Mutating a minibinder against the copper chaperone PCu(A)C

The target is the copper chaperone PCu(A)C from an unclassified Lysobacter.

Target sequence: MKTLAFFLGALVLPMMGCAQSKPAICAPQFTQATVRVMPVEMPMQAAYVTIHNPCKQVIEITSASSSGWADVSLHSTQIVNGVSKMRAMPVLTIAPGATVQMHSGGTHIMLMSPTRKVRAGDRTELTFTLRDGRTLRVPFAVKPI

Starting binder sequence: GPPPTEDEAKLRDVAAFMNLFDFVADNPGNDGDIVRRRRELYEEHAKRLKEYKEAKVRAAAAQ

This is the structural model for those sequences.
């Protein structure tokens, strides 16, 4: 009876492929992802992350979102005639091998109209959409200013 | 004058917030009076911009 054998092969149909997204061979790397909170409740927060592009191709981040906020957008600060000017950044472009380190006075993520109170020690998640259609979910730690 | 566009209102909110954020970050002693006064000014601006955005939505819905 035994050998049943059977089954041996049975078990493994090559067609057992699961429904899954194609793995990305090369993707941007996110580190030091934080949301900073003021000592009082605010209608928006600033977030920062370091993004490294280890790929040979340009990476373009075309949008960001989170279930924790009604609106998420990227901004940059530029000094114009000695004055800080803020402008929307609809696309963040990261050259091959380059790293973008977000910080105050440079590029930052604006998180507007939180759907719940945001407190230091919370954990949250942002989703970044790339030009090629991939979506990347990145955990962010909520820290005090 | 004319009401700000949605993008202009958003940039004003961001600029007002980042002004307060930088001030608090640069004054780590947490002087409650200064922080509270700055927060009150920000909240007043944010309230006005929120009212303006809501008025624009109502006007667009009536078109």

All structures and binding effects here are model predictions, and experiments might show otherwise.

The first variant is Phe17→Leu/Tyr42→Ile. Phe17, in the binder's first helix, lies against target Met42, Met44, Gln45 and Met110, while Tyr42, in the second, touches target Met42 and Pro43. The variant ranks lower and cannot be placed reliably on the target. Aromatic rings pair well with methionine's polarizable sulfur, so losing either ring could be responsible.

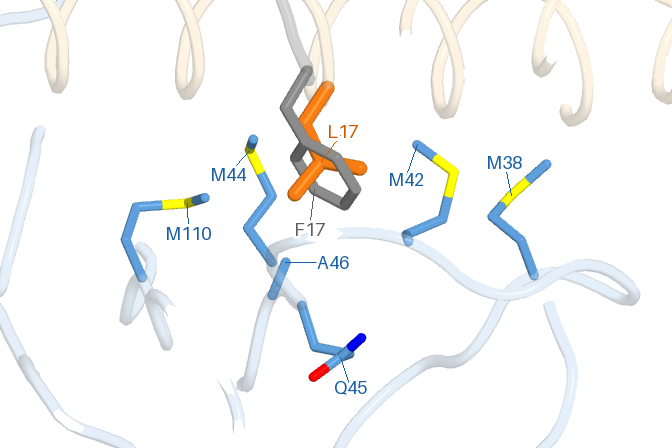
Phe17→Leu near target Met42, Met44 and Met110, with the old side chain gray, the new one orange and target residues blue. Here and below, any dashes link polar atoms that lie close in one sampled model; a bond that most other predictions lack is treated as absent in the text.

Leu20→Ala/Phe21→His changes neighbors in the first helix. Leu20 touches target Met38 and Met42, and Phe21 meets target Arg36, Met38, Ala46, Tyr48 and Ile145. The pair is predicted to destabilize the complex, leaving its geometry uncertain. A smaller side chain and a more polar ring probably cover this largely nonpolar patch poorly, though their effects cannot be separated.

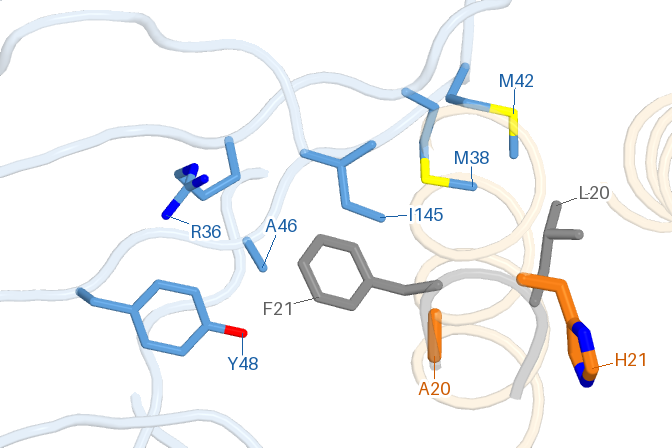
Leu20→Ala/Phe21→His, overlaid on the parent's pose, near target Met38, Met42, Tyr48 and Ile145.

Arg12→Gln removes a charge from a first-helix position with no consistent target contact. The ranking is essentially unchanged, and the parent sequence is kept. Gln12 also stays clear of the target, which may explain the indifference.

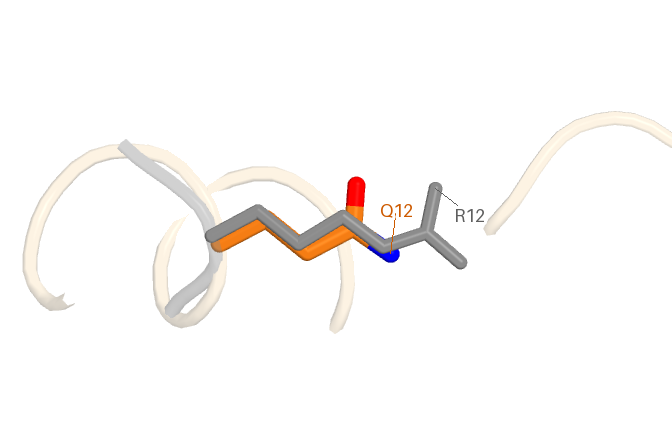
Arg12→Gln, with no target residue close enough to draw.

Ile34→Thr/Val57→Ala reduces hydrophobicity at two second-helix positions outside the interface. This variant ranks higher and becomes the parent sequence. Neither new residue engages the target, so contacts do not explain the gain. An indirect effect on the binder's fold is possible, from either mutation or both.

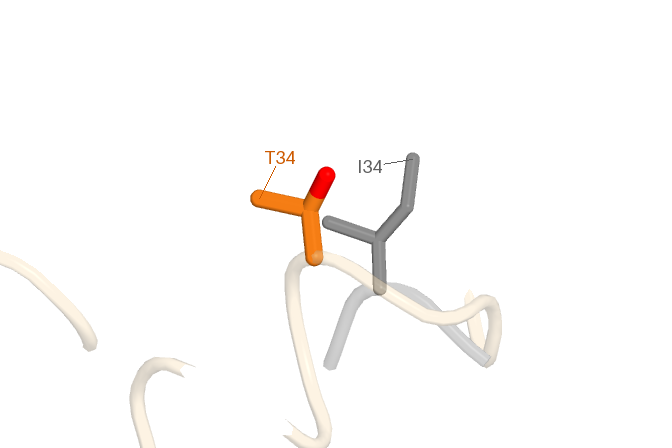
Ile34→Thr, with the old binder overlaid on the new pose and no target residue near enough to show.

Arg12→Gln is next made in this new parent, where Arg12 still lacks a stable target contact. It ranks lower. Gln12 forms no lasting contact either, but binder Val24 loses target Met38 and binder Ala25 loses target Ile145. The link to these distant losses is unclear, yet the result suggests that a mutation's effect can depend on its background.

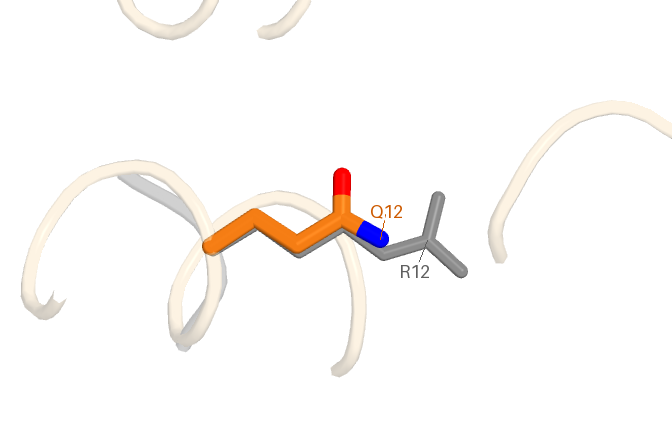
Arg12→Gln in the new parent, with no target residue within drawing range.

Met18→Ile alters a first-helix residue that reaches target Ala46, Met86, His108 and Met110. The mutation is predicted to destabilize the complex. Ile18 retains only His108 and Met110, the binder shifts, and its Lys10 loses a hydrogen bond to target Ser73. A shorter, β-branched side chain probably cannot span the surface that flexible methionine covers.

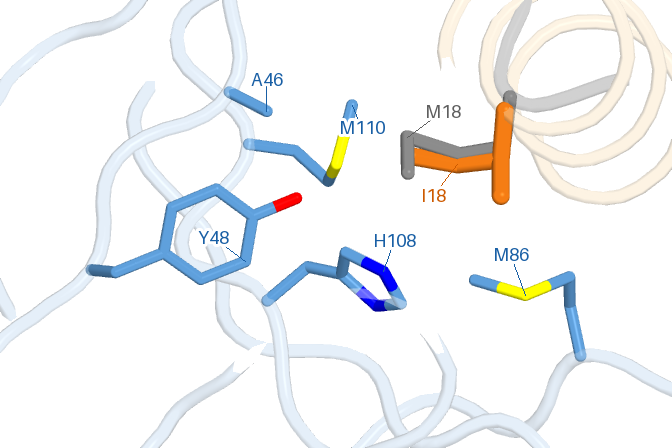
Met18→Ile beside target Ala46, Met86, His108 and Met110.

Val24→Trp enlarges a first-helix residue resting against target Met38 and Ile145. The variant ranks far lower, and no dependable binding arrangement emerges. The indole ring is likely too bulky for a space that accommodates valine.

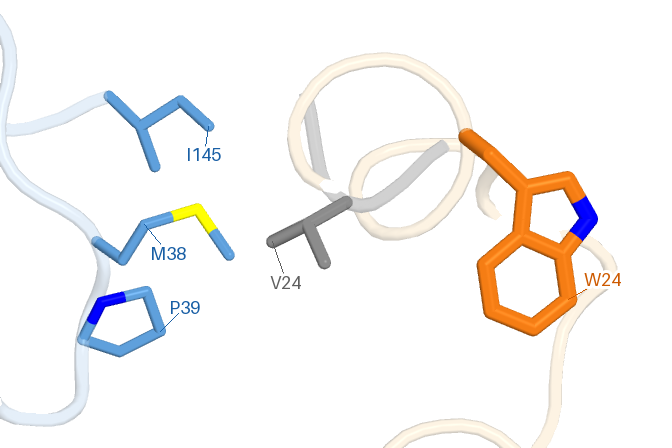
Val24→Trp, overlaid on the parent's pose, beside target Met38, Pro39 and Ile145.

Phe17→Leu/Asp22→Glu replaces the binder's ring among target Met42, Met44 and Met110 and lengthens the side chain that hydrogen-bonds to target Ser104. It is predicted to destabilize the complex severely, and the binder's placement becomes uncertain. Both variants containing Leu17 have fared poorly, which casts suspicion on it, although Glu22 may also misplace the carboxylate.

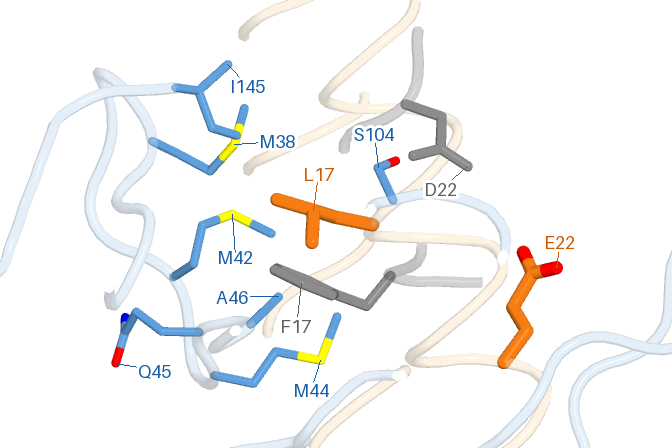
Phe17→Leu/Asp22→Glu near target Met42, Met44, Ala46 and Ser104.

Phe17→Trp puts a larger aromatic group into the same cluster of target methionines. It ranks far lower, with no trustworthy model of the complex. Aromatic character alone is apparently insufficient, and the fused rings may not fit.

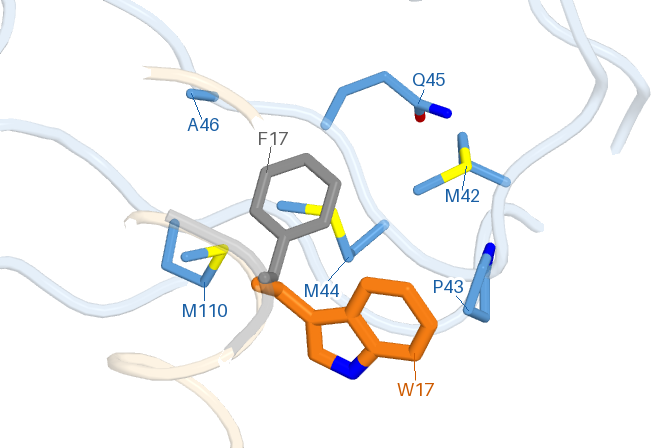
Phe17→Trp among target Met42, Met44, Gln45 and Met110.

Asp13→Leu changes a first-helix residue that only grazes target Met44 and Met112. The mutation is predicted to stabilize the complex greatly, and the variant becomes the parent sequence. Leu13 settles against target Met44. Binder His45 gains contacts with target Met42, Pro43 and Met44, while binder Tyr42 lets go of Pro43. A carboxylate is costly to strip of water beside methionine, so leucine probably both removes that penalty and adds hydrophobic contact, perhaps helping the second helix approach.

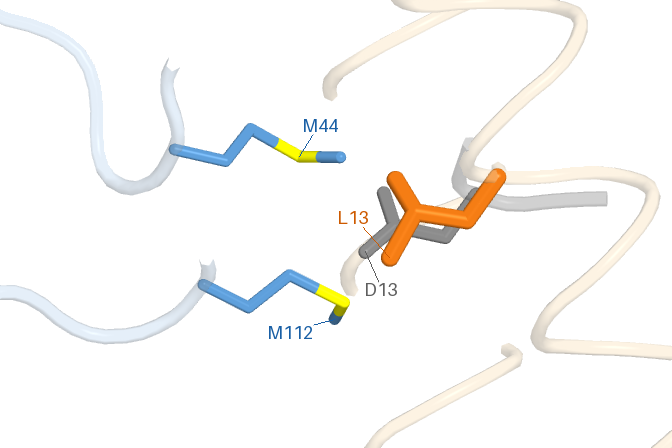
Asp13→Leu next to target Met44 and Met112.

Phe17→Tyr/Phe21→Leu modifies the binder ring among the target methionines and the one reaching target Arg36, Met38, Ala46, Tyr48 and Ile145. The variant ranks about level with the parent sequence and is not adopted. Tyr17 keeps the old contacts, adds target Met38 and hydrogen-bonds to the backbone of target Met44. Leu21 holds only Met38 and Ile145, and binder Ala25 loses Ile145. Gains at one position may offset losses at the other, or both mutations may simply be tolerated.

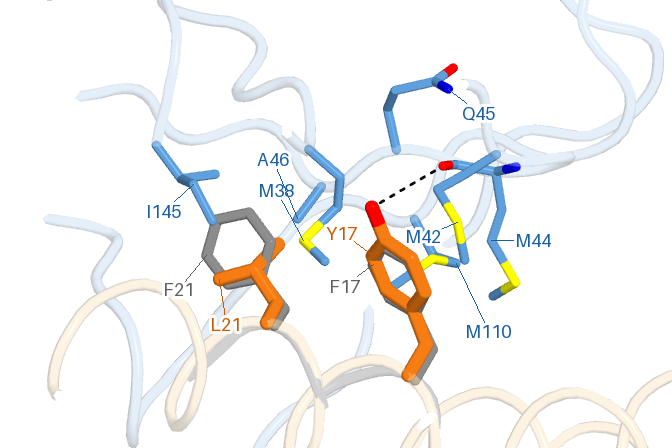
Phe17→Tyr/Phe21→Leu near target Met38, Met44, Met110 and Ile145.

Phe21→Leu/His45→Leu removes a ring from each helix: one on the patch around target Tyr48, the other against target Met42, Pro43 and Met44. This combination ranks far lower. Leu21 touches target Tyr48 and Ile145, and Leu45 only target Met42. The binder shifts, forming some new contacts through Leu13, Val14 and Phe17, but its Lys10 loses both a salt bridge to target Asp71 and the hydrogen bond to Ser73. Since Leu21 is tolerated alongside Tyr17, the cause may be Leu45, the absence of Tyr17's compensation, or both.

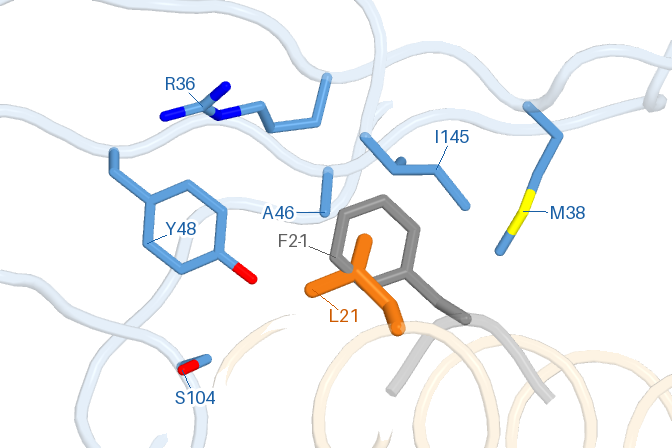
Phe21→Leu near target Arg36, Met38, Tyr48 and Ile145.

Leu11→Tyr replaces a first-helix residue lying against target Met86, Arg87 and Ala88. It is predicted to destabilize the complex. Tyr11 merely brushes Ala88, binder Lys10 loses its bond to target Ser73, and binder Tyr42 leaves target Met42. The long, rigid ring seems unable to nestle where leucine does.

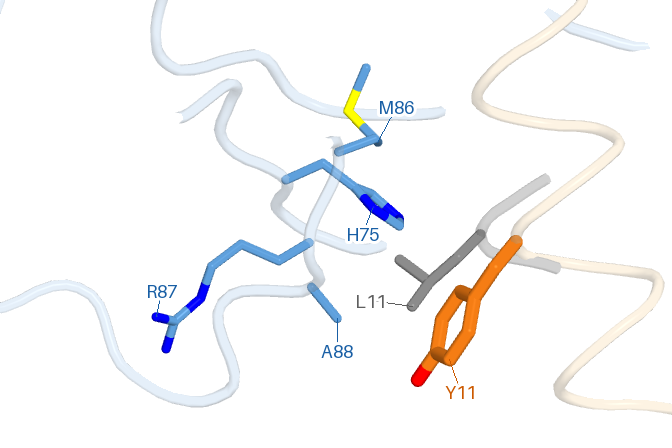
Leu11→Tyr beside target Met86, Arg87 and Ala88.

His45→Phe exchanges the second-helix ring that touches target Met42, Pro43 and Met44. The effect is predicted to be neutral, so the parent sequence stays. Phe45 preserves these contacts, although binder Leu49 loses target Pro43. A flat ring appears to matter more here than histidine's polar atoms, which also fits the reduced reach of Leu45.

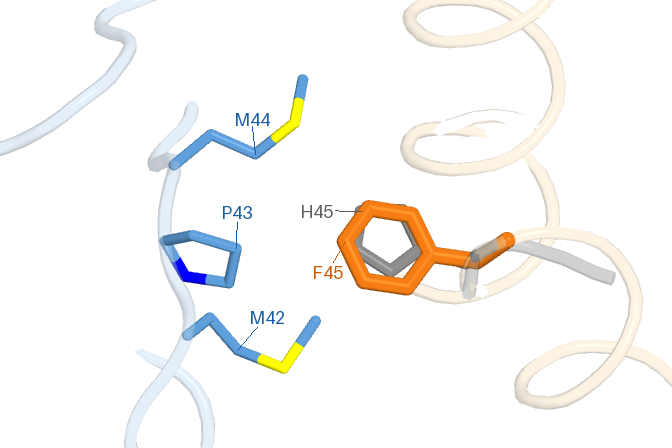
His45→Phe against target Met42, Pro43 and Met44.

Lys10→Ser/Phe17→Ile replaces the binder's partner for target Asp71 and Ser73, along with its ring among the target methionines. The variant ranks far lower and has no well-defined position on the target. Serine cannot form the salt bridge and isoleucine lacks an aromatic face, so either loss could contribute.

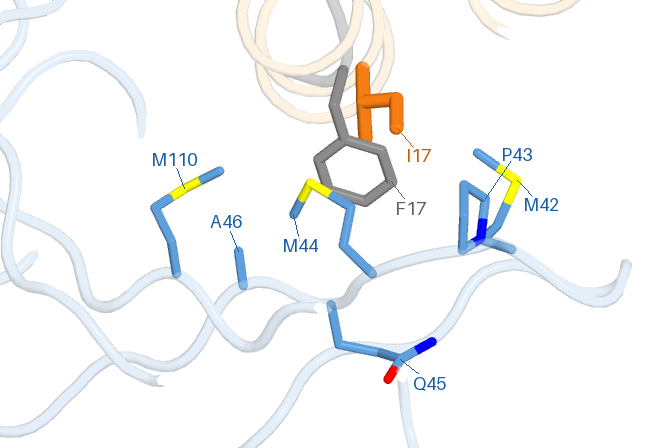
Phe17→Ile near target Met42, Met44, Gln45 and Met110.

Asp22→Asn neutralizes the first-helix residue that hydrogen-bonds to target Ser104. It ranks about the same and is not carried forward. Asn22 maintains the bond, suggesting that a polar group of this length suffices without a charge.

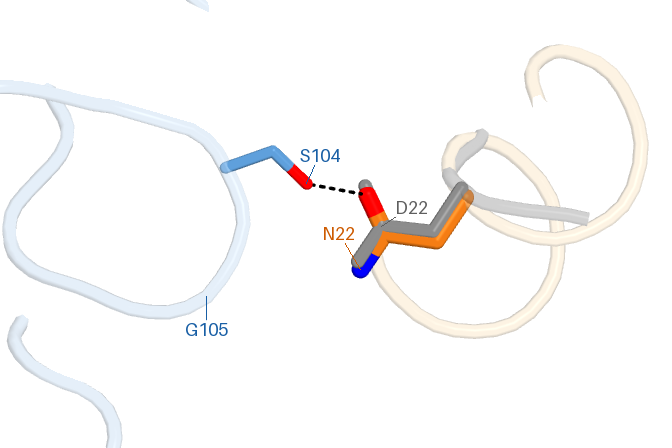
Asp22→Asn beside target Ser104 and Gly105.

Phe17→Ala/Leu20→Lys alters the binder ring facing target Met42, Met44 and Met110 and the leucine touching target Met38. The pair is predicted to destabilize the complex strongly, and no reliable binding mode is found. Alanine would leave a gap and lysine would bring charge to a nonpolar surface, but neither is tested alone.

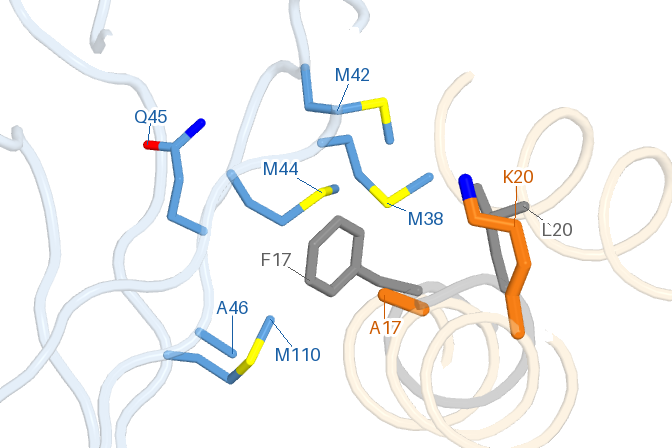
Phe17→Ala/Leu20→Lys near target Met38, Met42, Met44 and Met110.

Val14→Ile/Phe21→Ala enlarges a first-helix residue touching target His75, Met86 and Met110 and truncates the ring on the patch around target Tyr48. The ranking hardly moves, and the parent sequence is retained. Ile14 adds target Met112, while Ala21 only skims target Met38 and Ile145. Binder Val24 and Ala25 lose Ile145, and binder Lys10 loses target Ser73. Ile14 may compensate, or Phe21 may matter less than its broad contacts imply.

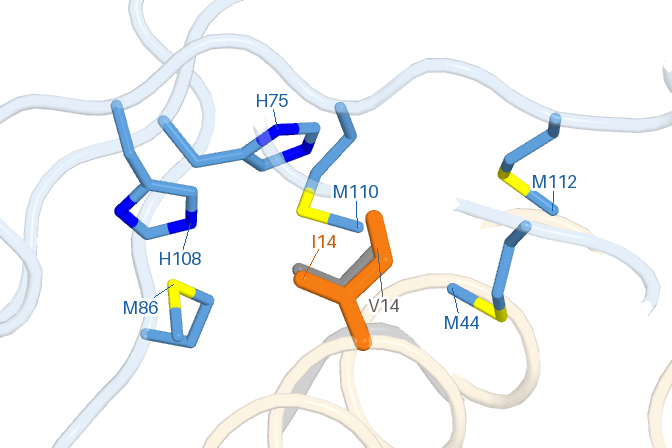
Val14→Ile near target His75, Met86, Met110 and Met112.

The best design overall carries Asp13→Leu/Ile34→Thr/Val57→Ala. It ranks far higher than the starting binder, and its interface is predicted with confidence.

Final binder sequence: GPPPTEDEAKLRLVAAFMNLFDFVADNPGNDGDTVRRRRELYEEHAKRLKEYKEAKARAAAAQ

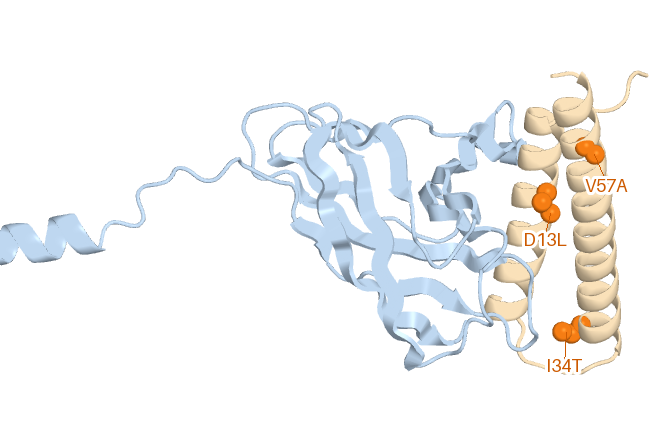
The final complex, with the target pale blue, the binder pale orange and side chains that differ from the start as orange spheres.

Against this target, the predictions favor closely fitted nonpolar side chains over a methionine-rich surface. The binder's first helix carries most of the interface, with leucine at 11, leucine rather than aspartate at 13, valine or perhaps isoleucine at 14, and flexible methionine at 18. Position 17 appears to need a six-membered aromatic ring, phenylalanine or possibly tyrosine. Leu20, Phe21 and Val24 cover the region around target Met38, although Phe21 can shrink in some combinations.

The favored design also keeps binder Lys10 paired with target Asp71 and Ser73, and aspartate or asparagine serves at 22 opposite target Ser104. In the second helix, histidine or phenylalanine at 45 suits target Met42, Pro43 and Met44, with binder Tyr42 alongside. The predictions argue against tryptophan at 17 or 24, tyrosine at 11, isoleucine at 18 and charge beside target Met44, and every variant with an aliphatic residue at 17 ranks lower, though always in the company of another mutation.